# Side-chain edits in a minibinder against a Caulobacter DUF1801 protein

The target is a DUF1801 domain-containing protein from Caulobacter.

Target sequence: MVQSRAANVDDFMQEVAPERRPALDQLRTLCLRAFGPESECMAFGMPAYGPPKLPWIAFNSQKQHIAFYVGQTAMEAFSARLADIDHGKGCVRWRRPDKMDFDLIADMLEHVRLRTKQDPA

Starting minibinder: DDEKKVAKYEDVFDDNIDLLMQGKMTLVQLYRKIAKKLGITGKELLAFYKKQFKPNPNAVKAMEELAKED

All structures are predicted, and every change in binding is a computational model's assessment of them rather than a measurement.

## 1. N56Q and A59Q

Binder Asn56, in a loop, rests against target Gln3 and hydrogen-bonds to the backbone of target Ser4. Binder Ala59, in helix 4, only grazes Gln3. Together the edits give a predicted loss, so the starting sequence remains the working design.

Gln56 holds no stable contact, and Gln59 only skims target Gln3 and Phe44. Binder Tyr9 and Phe13 also release the target's N-terminus. The longer amide may be misplaced for the Ser4 bond, but the effects of the edits cannot be separated.

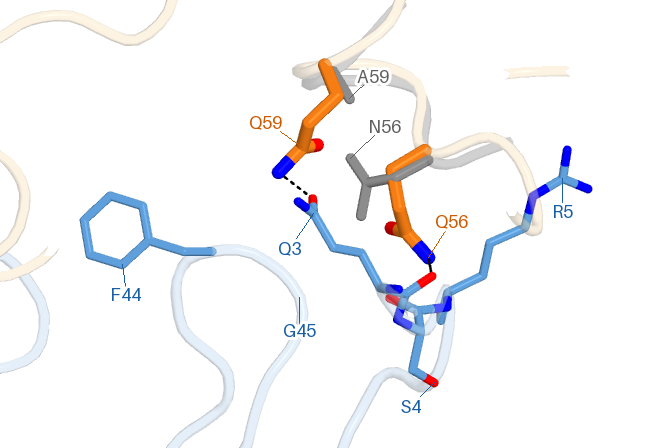
N56Q and A59Q near target Gln3, Ser4, Arg5 and Phe44, with old side chains gray, new ones orange and target residues blue. In every panel, a dashed line is a polar contact in that particular model; a bond that most other predictions lack is treated as absent in the text.

## 2. M21P

Met21, in binder helix 1, lies against target Phe44, Pro55, Ile57 and Ala58. The mutant is predicted to bind more weakly and is dropped.

Pro21 reaches only target Phe44 and Leu54, while target Met46 trades binder Ile17 for Phe13. Proline probably covers too little of this hydrophobic patch, and it may distort the helix.

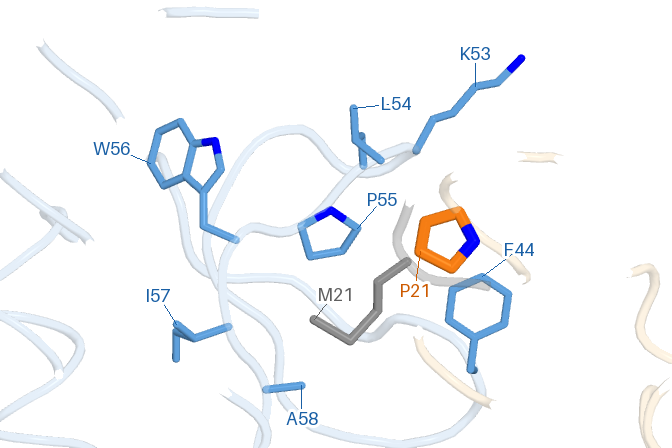
M21P beside target Phe44, Leu54, Pro55, Ile57 and Ala58.

## 3. Q52E

Gln52, in binder helix 3, hydrogen-bonds to target Lys63 through both backbone and side chain. Predicted binding is essentially unchanged, and the edit is not kept.

Glu52 retains the backbone bond and forms a salt bridge with the lysine. The cost of desolvating the charges may cancel any advantage over a neutral hydrogen bond.

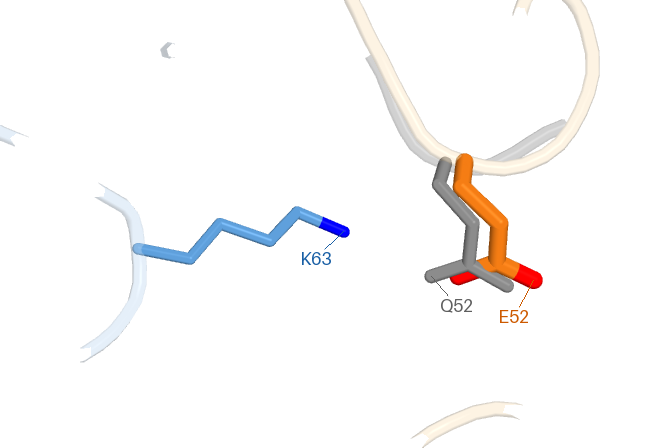
Q52E beside target Lys63.

## 4. E3A

Glu3, early in binder helix 1, makes a backbone hydrogen bond to target Gln64. By the score, the mutant is level with the working design, which stays as it is.

Ala3 makes the same bond, suggesting that the glutamate side chain contributes little here.

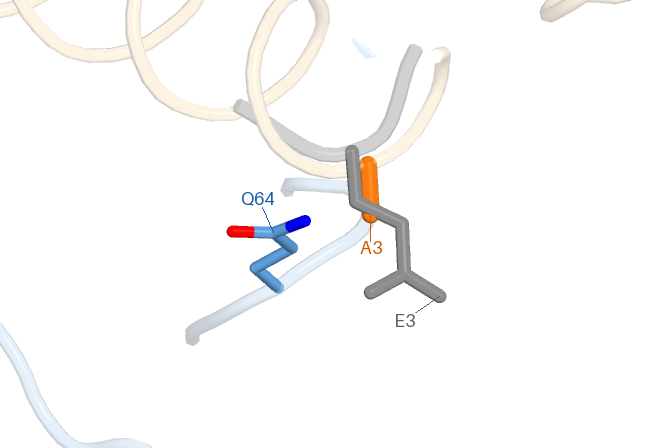
E3A beside target Gln64.

## 5. E10D and D18R

Both positions lie in binder helix 1. Glu10 contacts target Val2, Gln62 and Lys63 and hydrogen-bonds to the backbone of Lys63 and Gln64, while binder Asp18 brushes target Gly71 and Gln72. The pair brings no clear predicted gain or loss and is not carried forward.

Asp10 exchanges the glutamate's contacts for a hydrogen bond to the backbone of target Met1, and Arg18 just reaches target Pro55. Binder Tyr9 and Phe13 shift onto Met1, and binder Gln22 meets target Leu54. These new contacts may compensate for those surrendered.

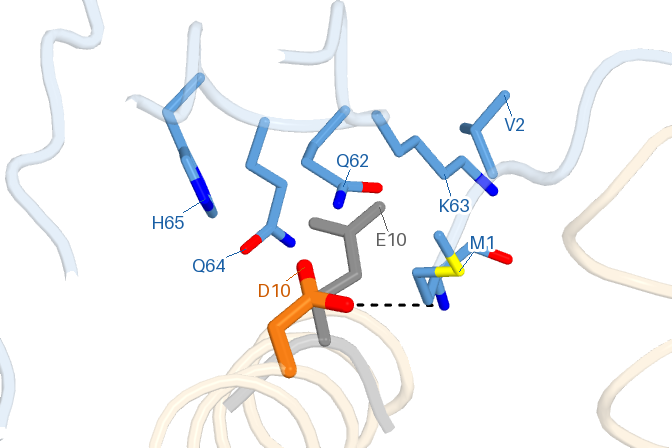
E10D with target Met1, Val2, Gln62, Lys63 and Gln64.

## 6. F53W

Phe53, in the loop after binder helix 3, sits against target Val2 and Lys63. The mutant is predicted to bind more tightly and becomes the working design.

Trp53 keeps these partners and adds target Met1. The larger indole probably buries more nonpolar surface between the target's N-terminus and the aliphatic stem of Lys63.

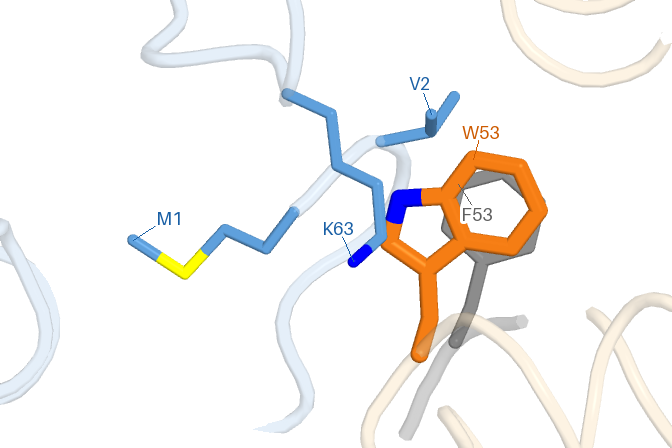
F53W with target Met1, Val2 and Lys63.

## 7. K54V

Binder Lys54, in the same loop, makes only glancing contact with target Gln3 and Arg5. The edit leaves predicted binding about the same, and lysine is retained.

Val54 settles against Arg5, but this added packing appears to be worth little.

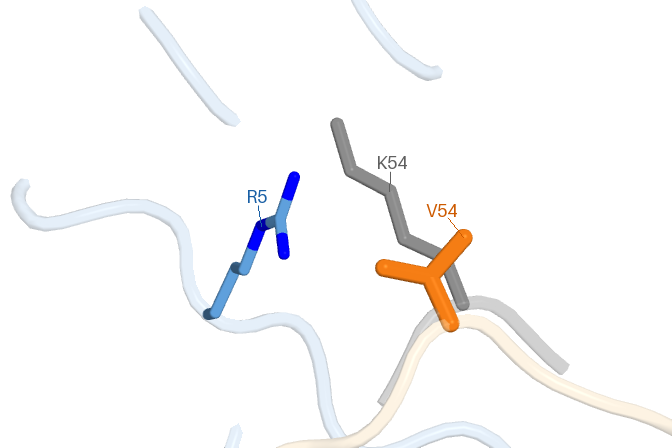
K54V beside target Arg5.

## 8. E10Y

In the working design, Glu10 of helix 1 lies along target Gln62, Lys63 and Gln64 and hydrogen-bonds to that loop's backbone. The result is a large predicted loss, and the edit is discarded.

Tyr10 touches target Val2, Gln62 and Lys63 without those hydrogen bonds. Binder Val6 also leaves the loop, and binder Gln52 loses its backbone bond to Lys63. Since aspartate was tolerated alongside D18R despite giving up the glutamate's bonds, the likely problem is a bulky neutral ring where a smaller acid fits.

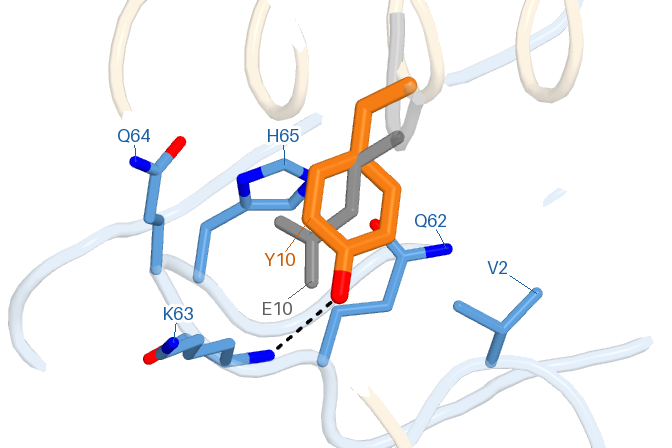
E10Y with target Val2 and the loop from Gln62 to His65.

## 9. I17Y

Ile17, in binder helix 1, nestles against target Phe44, Met46 and Tyr69. The mutant is inferior by the score and is set aside.

Tyr17 keeps those partners, reaches target Ala58 and hydrogen-bonds to the backbone of target Ala43. Binder Leu27 gains contact with Phe44, but binder Met21 loses both Phe44 and Ala58. The rigid ring may crowd its neighbor at a cost that the additions do not repay.

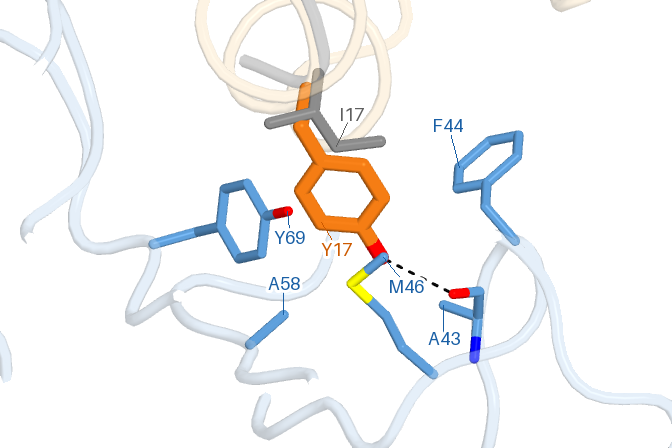
I17Y among target Ala43, Phe44, Met46, Ala58 and Tyr69.

## 10. R32K

Arg32, in binder helix 2, has no persistent contact with the target. The prediction hardly moves, and the working design is unchanged.

Lys32 likewise stays clear of the target, and a swap that preserves charge away from the interface would be expected to matter little.

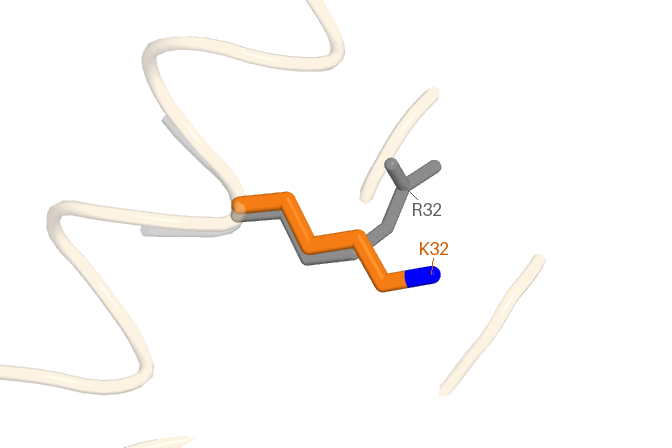
R32K, with no target residue near enough to be drawn.

## 11. I17M

This edit again replaces binder Ile17, the helix 1 residue facing target Phe44, Met46 and Tyr69. It yields a predicted gain and joins F53W in the working design.

Met17 touches the same residues. Binder Asp18 now meets target Gly71, and binder Met21 trades target Ala58 for Tyr69. A flexible, unbranched chain plausibly fits this shared space better than branched isoleucine or bulky tyrosine.

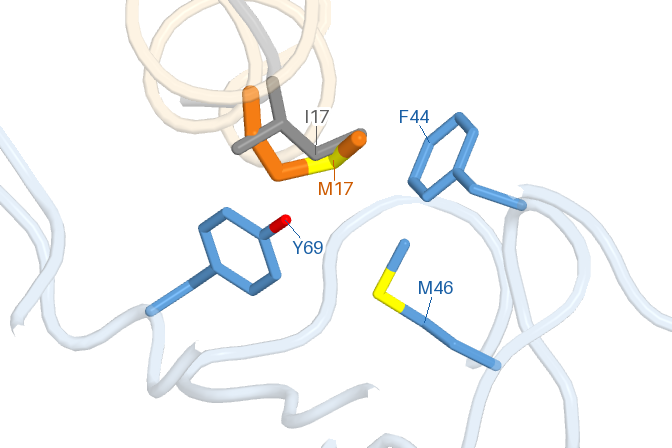
I17M among target Phe44, Met46 and Tyr69.

## 12. M21I and Q52W

Binder Met21 in helix 1 now contacts target Phe44, Pro55, Ile57 and Tyr69, while binder Gln52 in helix 3 hydrogen-bonds to target Lys63. The double mutant is predicted to bind much more weakly, and neither edit is kept.

Ile21 retains only Phe44 and Pro55. Trp52 keeps the backbone bond but replaces the side-chain bond with packing. Binder Glu10 and Asp18 lose target Val2 and Gly71, respectively. Isoleucine's shorter reach is a plausible cause, though the tryptophan may also be responsible.

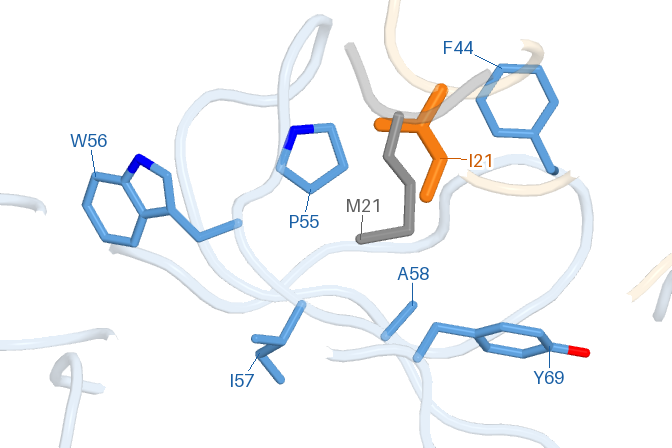
M21I near target Phe44, Pro55, Ile57 and Tyr69.

## 13. N56L

Binder loop residue Asn56, which touches target Gln3 and bonds to the backbone of target Ser4, is here edited alone. A predicted loss follows, so asparagine stays.

Leu56 lies along target Gln3, Ser4 and Arg5, but its side chain cannot hydrogen-bond. Binder Gln52 also loses its side-chain bond to target Lys63. Together with the earlier mutant containing N56Q, this suggests that the site favors a short amide positioned to meet the backbone.

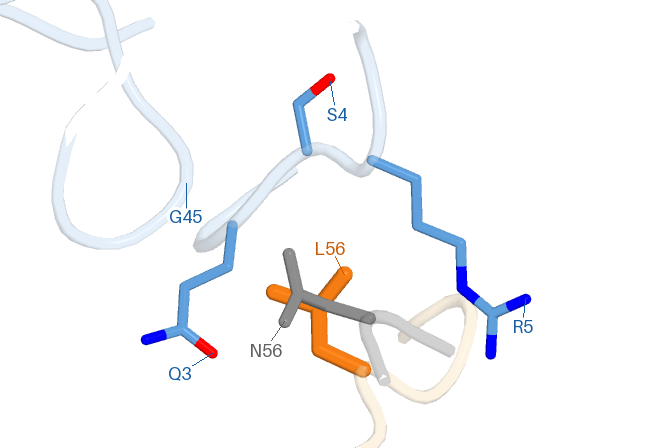
N56L alongside target Gln3, Ser4 and Arg5.

## 14. Q52E

This helix 3 edit recurs with Trp53 and Met17 in the binder, where Gln52 still bonds to target Lys63 through backbone and side chain. The mutant is neither superior nor inferior by the score and is not adopted.

Glu52 again forms the salt bridge, and binder Met21 regains target Ala58. Amide and acid seem to serve the lysine equally well in both backgrounds.

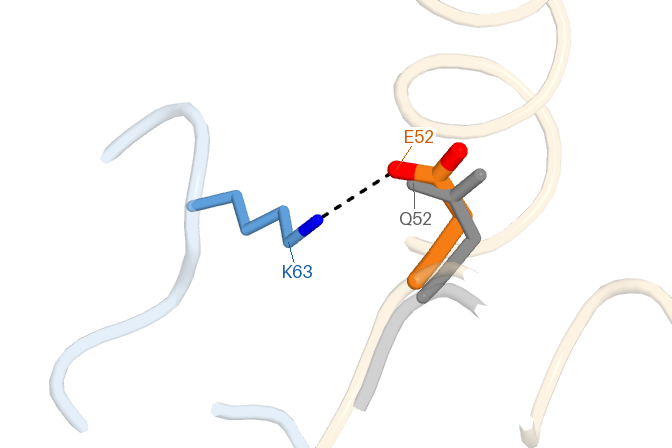
Q52E and target Lys63.

## 15. M21W

Met21 of binder helix 1 spans target Phe44, Pro55, Ile57 and Tyr69. With tryptophan in its place, the design is far inferior by the score, and methionine is retained.

Trp21 exchanges Ile57 for target Ala58, and binder Asp18 loses target Gly71. Binder Gln22, Leu27 and Asn56 gain contacts with target Leu54, Phe44 and the Gln3 backbone, respectively. The contacts alone do not explain so large a loss. However, every replacement tried at position 21 loses Ile57, which may be reachable only by a long, slender side chain.

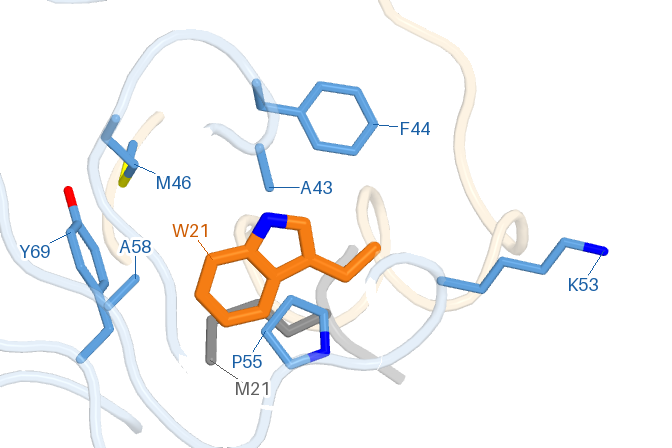
W replacing M at binder position 21 (M21W), near target Phe44, Pro55, Ala58 and Tyr69.

## 16. D14S

Asp14, in binder helix 1, hydrogen-bonds to target Gln62, His65 and Tyr69, presses against Tyr69 and Cys91, and forms a salt bridge with target Arg93. The mutant is predicted to bind far more weakly and is rejected.

Ser14 holds only Tyr69. Binder Glu10 and Phe13 lose target Val2 and Met46, respectively, although binder Met21 gains target Ala58. A short, neutral hydroxyl probably cannot satisfy the polar cluster that surrounds the carboxylate.

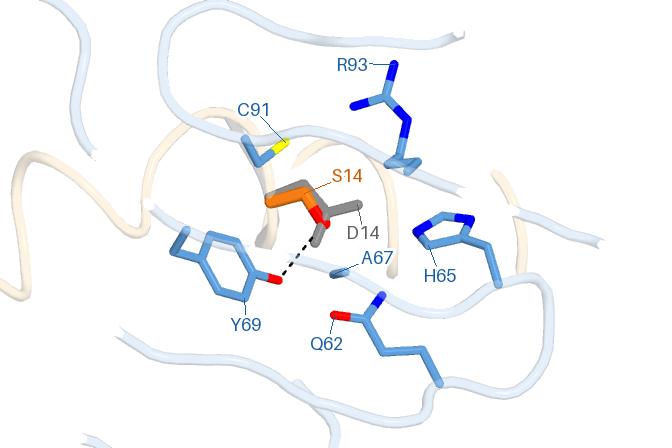
D14S among target Gln62, His65, Tyr69, Cys91 and Arg93.

## 17. Y9F and L20V

In binder helix 1, Tyr9 leans on target Val2 and Leu20 on target Phe44. The mutant is superior by the score, and both edits enter the working design.

Phe9 and Val20 keep the same partners. Binder Ala7 and Glu10 gain hydrogen bonds to target Gln64, while Glu10 loses Val2. The salt bridge to target Arg93 passes from binder Asp14 to Asp15, and Asp14 leaves target Cys91. The smaller side chains may let the helix settle differently, but neither edit can be credited alone.

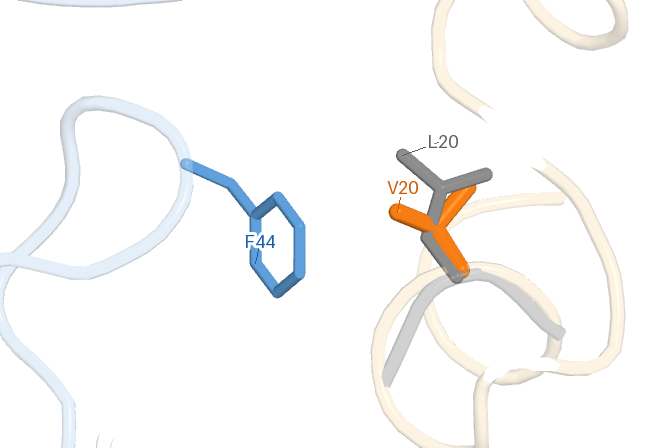
L20V beside target Phe44.

## The resulting design and the target's preferences

The best design overall carries Y9F, I17M, L20V and F53W. It is predicted to bind much more tightly than the starting minibinder, and its interface is modelled with confidence.

Final sequence: DDEKKVAKFEDVFDDNMDLVMQGKMTLVQLYRKIAKKLGITGKELLAFYKKQWKPNPNAVKAMEELAKED

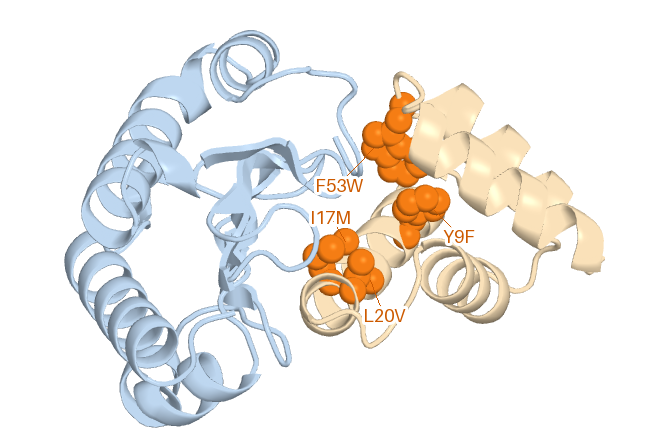
The final complex, with the target pale blue, the binder pale orange and side chains that differ from the start as orange spheres.

The predictions favor a binder whose first helix combines acidic anchors with well-fitted hydrophobic side chains. Binder position 14 favors aspartate facing target Gln62, His65 and Tyr69, with an acid at 14 or 15 paired to target Arg93. Position 10 suits an acid, with glutamate reaching the backbone of target Lys63 and Gln64. Flexible methionines at binder positions 17 and 21 fare best on the hydrophobic patch around target Phe44 and Tyr69, and binder Phe9 and Val20 are favored as a pair.

Along the target's N-terminus, the predictions prefer a large aromatic, tryptophan, at binder position 53 and a hydrogen-bonding asparagine at 56. The single edits tried at binder positions 3, 32, 52 and 54 make little predicted difference. The changes to avoid in the binder are bulky rings at 10, 17 or 21, proline at 21, serine at 14 and loss of the short amide at 56, even when the replacement appears to add contacts.